Mutating a minibinder against a DUF1934 protein

The target is a DUF1934 domain-containing protein from Oscillospiraceae, possibly a single domain of it. Its binding site spans several strands and their connecting loops, mixing hydrophobic and polar side chains.

Target sequence: MEGNAQIRIASRSVFGGVEDVIRLEGTATVEKTDYGWHLQYEAVNCEDEKSAVRSDIKLETDTRRAIVVNQGEGYGLLLDPAAVTATQIKTPQGSLTLNVKAKEVAWDLAGRKDGSVTLEYMLLVGMQPLSALRISLFLKK

The binder has 65 residues and three helices.

Starting binder: MTIDASVAEKLRVFLRAAEKNGSKVAEYLQRLIAAAADEDDEEAAEQLEALLEFLEREIEEAREQ

Predicted complex (target, then binder):
């Protein structure tokens, strides 16, 4: 899957029993690395084309971890099947620490024409489950 | 309010859900606040209260535009 590709992203989330699906489309680069894979993409939400999302995703073969860093982020999202991780969000009303519990980190990037990445996780505040997300990336040359 | 792309992505899930059904989201967060308080996790309860306030304020501001 190495090189330039078109990317389509479907993000499904559930929060308080309310389901939402967001679709993004754009371009990506895919690199095979010593640790696994490195993806970089820029994509736009089909409903809001004013802003693009730029993201960097590292996929580690040995640990099965995914490290997701969006543009402007000092630390990102670490999806680790073996451990609960954390991320922080600052709002005007205060800082929110989200625990992250990975449920699935999977990919198929060895093919020449098509590739996929699946990231599924829960977000928690303390021990309280806040939301569940499933993000699917589809790459095509 | 202007939110950077990383924060906007994480918060957008909550904002979009609250726009679809704000009362259901509020009821859910109130249950989580109570559960956190029952476990003596005051920090989690305070963070959940702040999230609820943030969502209510952002939805009100969006309706004024």
């Amino acid at each position: 899957m190495e090189g330039n590709a078109q990317i389509r992203i479907a993000s499904r989330s559930v929060f308080g029993g309310v389901e939402d699906v967001i679709r993004l489309e754009g371009t990506a680069t895919v690199e095979k690395t010593d640790y696994g894979w490195h993806l970089q993409y820029e994509a736009v939400n089909c409903e809001d084309e004013k802003s693009a999302v730029r993201s960097d995703i590292k996929l580690e073969t040995d640990t099965r971890r995914a490290i997701v860093v969006n543009q402007g982020e000092g630390y990102g999202l670490l999806l680790d099947p073996a451990a609960v991780t954390a991320t922080q969000i600052k709002t005007p009303q205060g800082s929110l620490t989200l625990n992250v519990k990975a449920k699935e980190v999977a990919w198929d990037l060895a093919g020449r024409k098509d590739g996929s990445v699946t990231l599924e996780y829960m977000l928690l505040v303390g021990m309280q489950p806040l939301s569940a997300l499933r993000i699917s990336l589809f790459l095509k040359k | 309010m202007t939110i950077d792309a990383s924060v906007a992505e994480k918060l957008r899930v909550f904002l979009r859900a609250a726009e679809k059904n704000g009362s259901k989201v509020a009821e859910y967060l109130q249950r989580l606040i109570a559960a956190a308080a029952d476990e003596d996790d005051e920090e989690a309860a305070e963070q959940l209260e702040a999230l609820l306030e943030f969502l209510e304020r952002e939805i009100e501001e969006a309706r004024e535009q």

Every structure and binding outcome here is computed rather than measured. Each round mutates the running best, initially the starting binder, and only improvements are carried forward.

1. With K20→M in helix 1, predicted engagement of the target wanes sharply. The lysine lies against target V18, hydrogen-bonds to the E19 backbone and forms a salt bridge with D20. Methionine keeps no steady contact, suggesting that this position needs a charged, hydrogen-bonding tip.

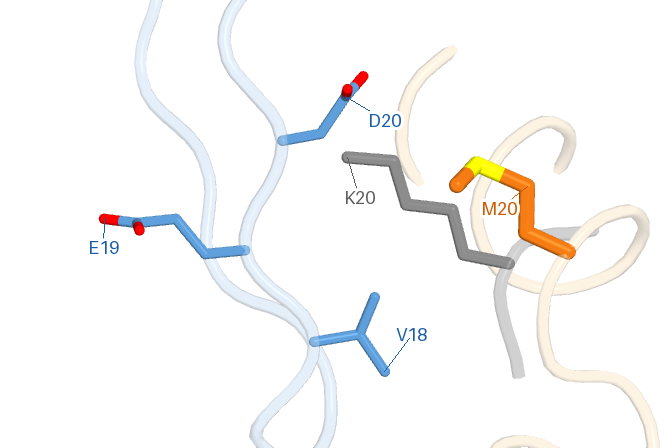
K20→M beside target V18, E19 and D20, with the old side chain gray, the new one orange and target residues blue. Only one of the repeated predictions is pictured each time, with dashes for its possible hydrogen bonds; only those that persist from model to model count as bonds in the text.

2. If V25→E and E53→L are introduced, the target is expected to find a far looser partner. Binder V25 in helix 2 touches target F15, and binder E53 in helix 3 touches target Q93. The variant cannot be placed reliably. A charge against the F15 ring may be costly, but either mutation could be responsible.

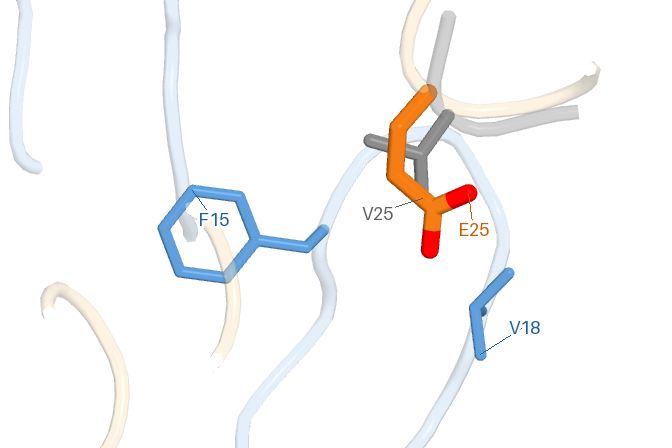
V25→E with target F15 and V18.

3. Against the running best, L32→Y with A35→G likely loses heavily on binding. In helix 2, the leucine rests on target Q128 and L130, while the alanine grazes Q128. No dependable complex emerges. Tyrosine may crowd the interface, and glycine may weaken the helix.

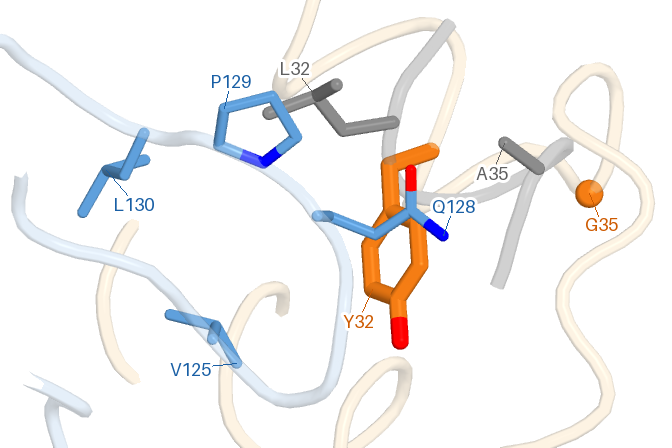
L32→Y and A35→G, laid onto the earlier design's pose, with target V125, Q128, P129 and L130.

4. The variant with L32→W and R57→I has greatly decreased predicted affinity. Its placement is again uncertain. Binder R57 in helix 3 only brushes target Q93, so suspicion falls on another large ring replacing the leucine, though neither round isolates position 32.

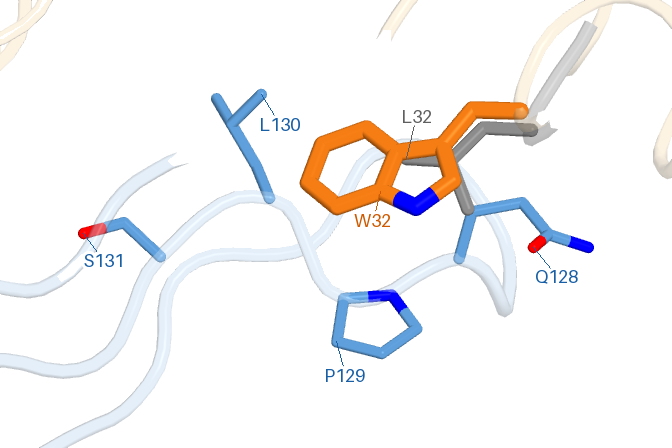
L32→W with target Q128, P129, L130 and S131.

5. The bottom line on E9→T with E39→T is essentially unaffected binding in the model. In helix 1, position 9 goes from skimming target V53 to hydrogen-bonding with E73. In helix 2, position 39 loses its hydrogen bond to target Q128, and binder Q47 loses its bond to the target T97 backbone. Gain and losses may cancel.

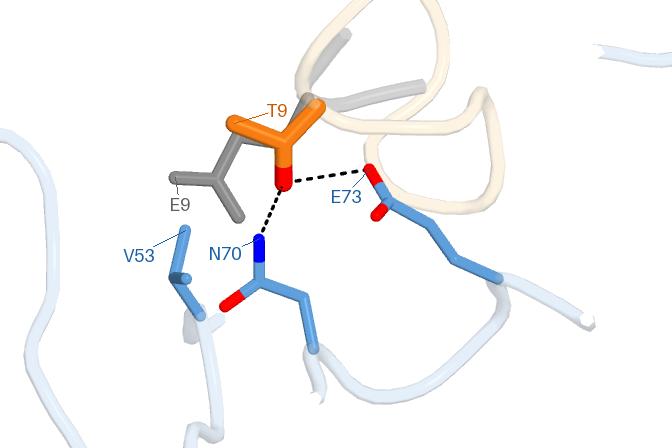
E9→T with target V53, N70 and E73.

6. With F14→E and R16→H in helix 1, modelled engagement falls steeply. The phenylalanine sits against target F15 and L130, while the arginine touches target I22 and pairs with D20. The variant finds no convincing position, plausibly because it both charges a hydrophobic contact and gives up a salt bridge.

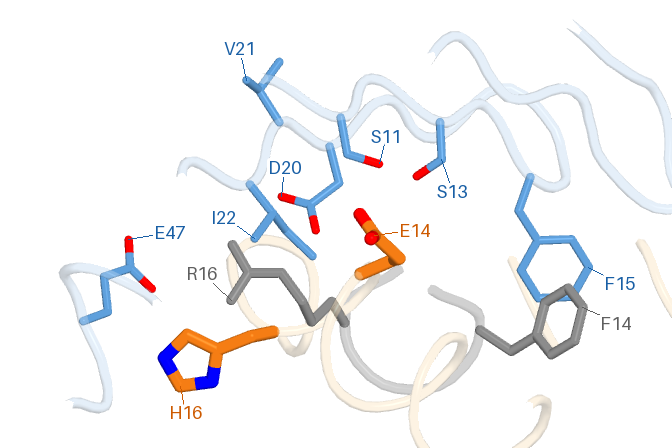
F14→E and R16→H, laid onto the earlier design's pose, with target S13, F15, D20 and I22.

7. If F14→Y is introduced alone, the target is predicted to find a tighter partner. The ring still meets target F15 and L130, and the residue now also touches and hydrogen-bonds to S131. The added hydroxyl seems to supply a polar partner without sacrificing packing. This becomes the running best.

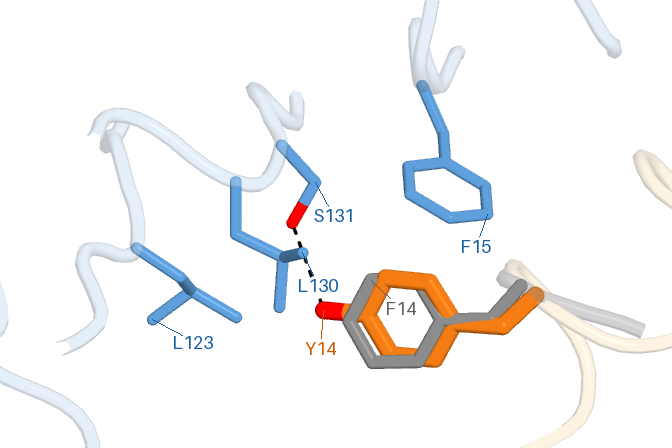
F14→Y with target F15, L123, L130 and S131.

8. Against the running best, K10→V with Y14→H likely wins on binding. Valine in helix 1 gives up lysine's salt bridge to target E73, keeps Y75 and I89, reaches L98 and hydrogen-bonds to Y75 through its own backbone. Histidine preserves tyrosine's contacts, and the backbone of binder E9 gains a bond to target E73. A compact hydrophobic residue may seat this end better, although the mutations are not separated. Both are carried forward.

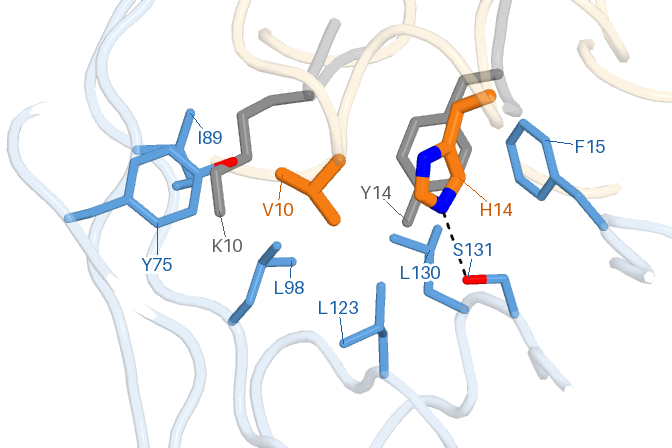
K10→V and Y14→H with target F15, Y75, I89, L98, L130 and S131.

9. The variant with E39→N and L48→W has much lower predicted affinity. Binder L48 in helix 3 nestles against target V125 and Q128, and the variant has no trustworthy placement. Since round 5 tolerates losing the bond from binder E39 to target Q128, tryptophan's bulk is the likelier culprit.

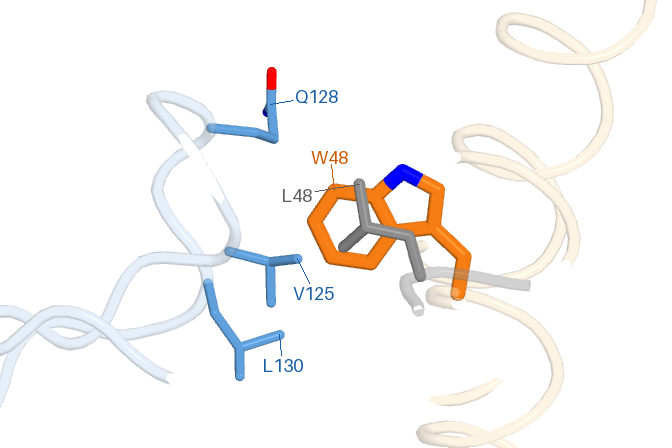
L48→W with target V125, Q128 and L130.

10. The bottom line on A8→P with E9→Q is improved predicted binding. Proline, in the loop before helix 1, adds target I89 to alanine's contact with Y75. Glutamine stays against target N70, and its backbone now bonds to Y75 as well as E73. Binder V10 also reaches target L77. Proline may stiffen the helix entrance, while glutamine removes a negative charge near target E73. Both join the running best.

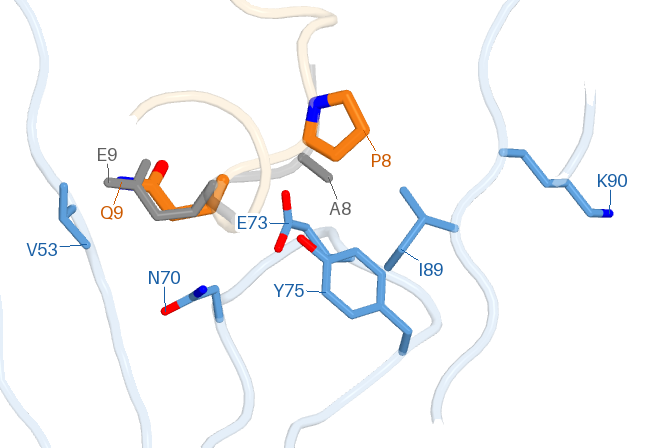
A8→P and E9→Q with target N70, E73, Y75 and I89.

11. With Y28→H and Q47→D, computed engagement persists about unchanged. In helix 2, histidine keeps tyrosine's contacts with target F15 and G16, while the hydrogen bond shifts from the target P129 backbone to that of L130. In helix 3, aspartate retains target L96 and the bond to the T97 backbone. Both appear to fill the old roles, and the running best stands.

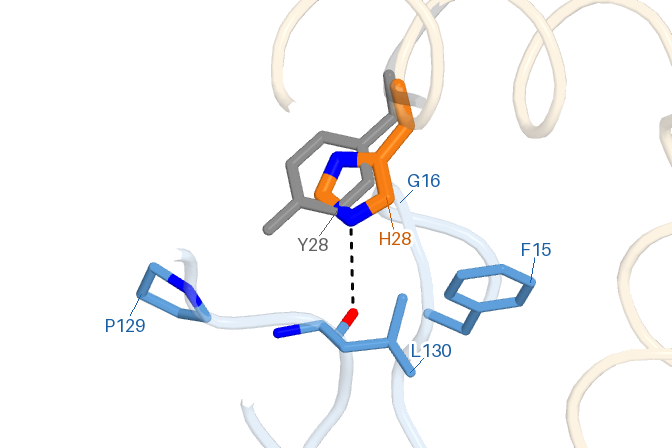
Y28→H with target F15, G16, P129 and L130.

12. If H14→Q and Q47→E are introduced, the target is expected to find a looser partner. Position 14 still meets target F15, L130 and S131, and position 47 still meets target L96 and T97. The contacts do not explain the decline, though a flexible glutamine may fit less snugly than a ring.

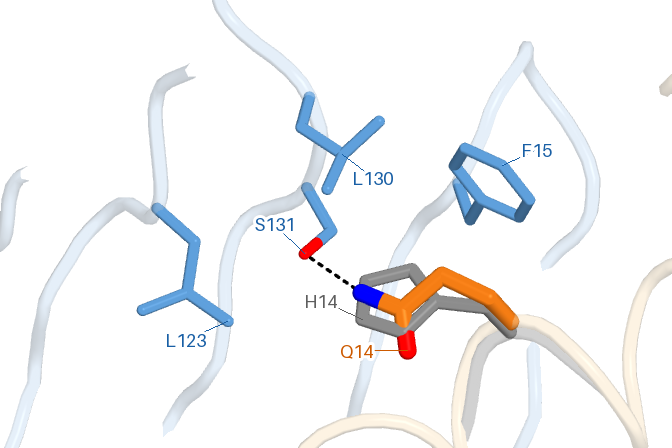
H14→Q with target F15, L123, L130 and S131.

13. Against the running best, A17→L with D41→V likely loses by a wide margin on binding. Binder A17 in helix 1 tucks against target F15 and V18, whereas binder loop residue D41 hardly reaches target G126 and M127. The variant cannot be positioned with confidence, perhaps because leucine overfills alanine's space.

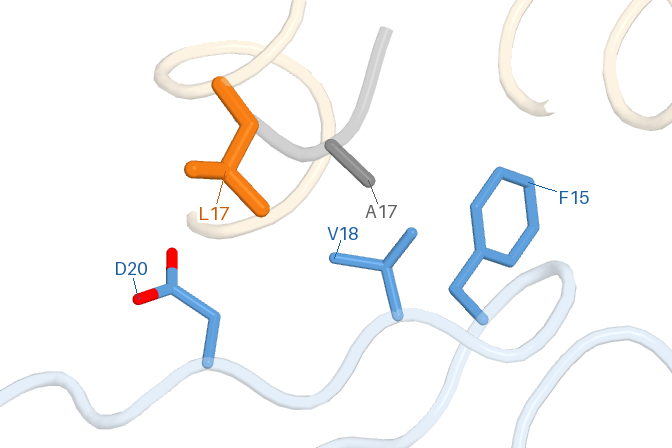
A17→L with target F15, V18 and D20.

14. The Q9→R variant roughly matches the running best in predicted affinity. Arginine adds target V53 while keeping N70 and the bonds to E73 and Y75. Those bonds use the binder's backbone, which may explain why the swap matters little. Glutamine stays.

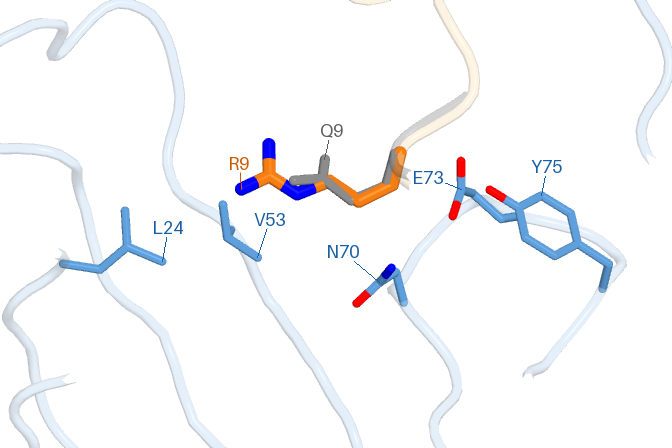
Q9→R with target V53, N70, E73 and Y75.

15. The bottom line on V13→P with F54→I is poorer modelled binding. In helix 1, position 13 trades target S13 for L133. In helix 3, isoleucine keeps target T91 and Q93 but loses P92, and neighboring contacts shift. Proline may strain its helix, or isoleucine may cover the target loop less well.

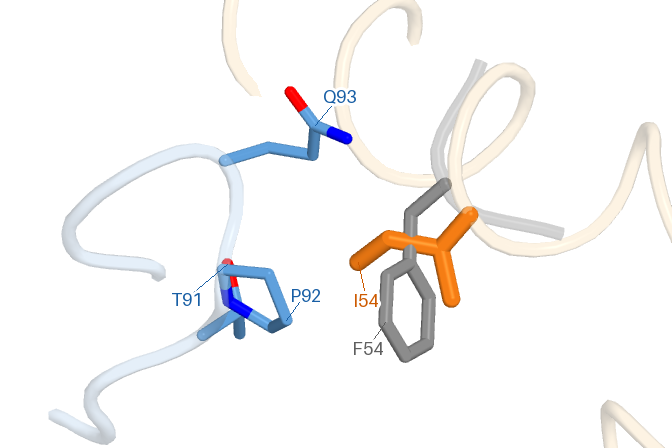
F54→I with target T91, P92 and Q93.

16. With Q9→F and Y28→M, predicted engagement drops markedly. Phenylalanine meets target I22 and V53 instead of N70, and the backbone bond to Y75 disappears. Methionine keeps target G16 but loses F15 and the bond to the P129 backbone. Either loss of polar anchoring could contribute.

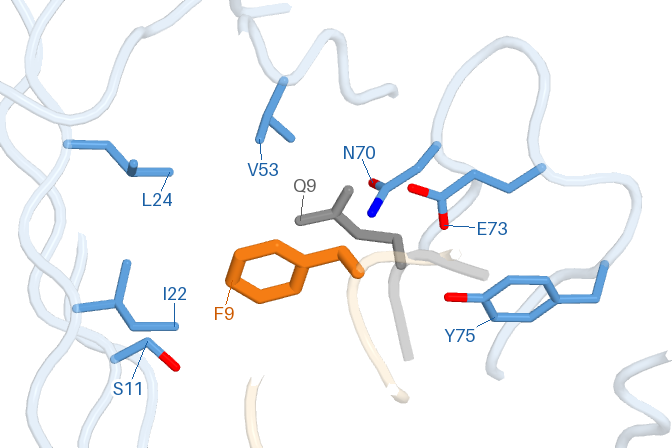
Q9→F with target I22, V53, N70, E73 and Y75.

17. If Y28→H is introduced alone, the target is predicted to find an essentially unchanged partner. Histidine again touches target F15 and G16 and bonds to the L130 backbone. Either hydrogen-bonding ring appears to serve, and tyrosine stays.

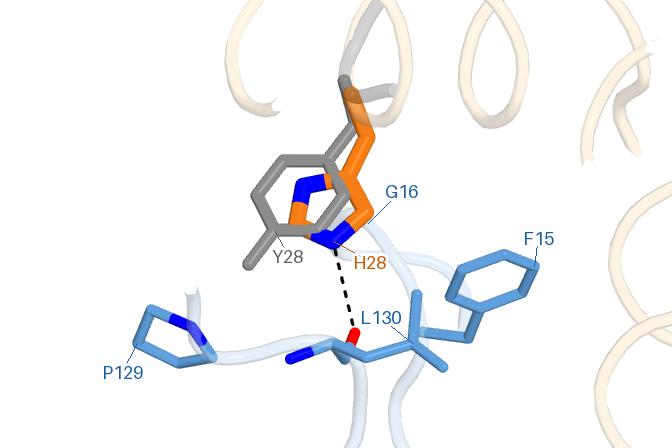
Y28→H with target F15, G16, P129 and L130.

18. Against the running best, H14→N with E39→A likely loses substantially on binding. Asparagine retains target F15 but loses L130 and the S131 bond, while alanine lets go of target Q128. Given round 5, the shortened residue 14 is the stronger suspect, though it is not tested alone.

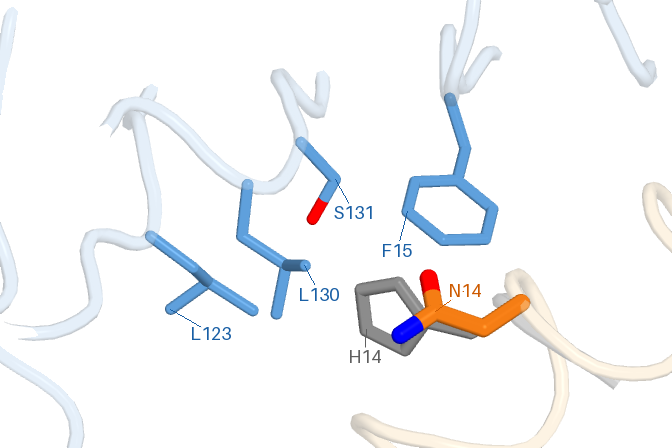
H14→N with target F15, L123, L130 and S131.

The best design overall comes from round 10 and carries A8→P, E9→Q, K10→V and F14→H. Its interface is modelled with confidence, and it is predicted to bind far better than the starting binder.

Final binder: MTIDASVPQVLRVHLRAAEKNGSKVAEYLQRLIAAAADEDDEEAAEQLEALLEFLEREIEEAREQ

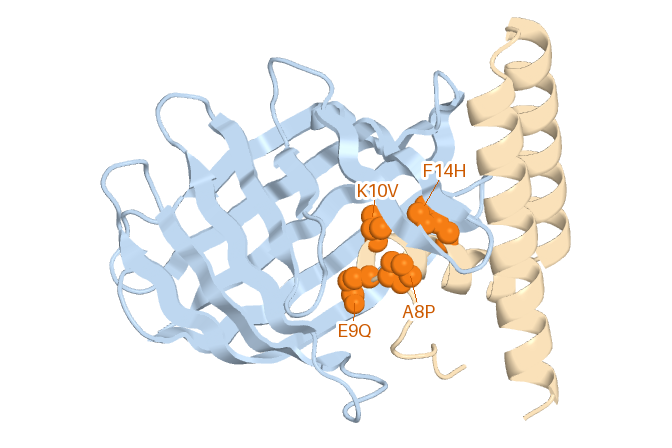
The final complex, with the target pale blue, the binder pale orange and side chains that differ from the start as orange spheres.

The predictions favor hydrophobic packing around target F15 and L130, bordered by polar anchors. Binder position 14 does best with a ring that also hydrogen-bonds to target S131, and position 28 accepts tyrosine or histidine. Binder K20 supplies a positive charge for target D20 that is costly to replace with methionine, and binder R16 pairs with the same aspartate. At the start of helix 1, the favored combination is proline at 8, glutamine or arginine at 9 and valine at 10, engaging target E73, Y75 and I89 through backbone bonds and packing.

The evidence on what to avoid comes mostly from paired mutations and is less certain. The predictions favor keeping binder A17 small, leucines at 32 and 48 rather than large rings, and binder F54 against target P92. They disfavor negative charge facing target F15, proline at binder position 13, and side chains at 14 or 28 that give up the ring.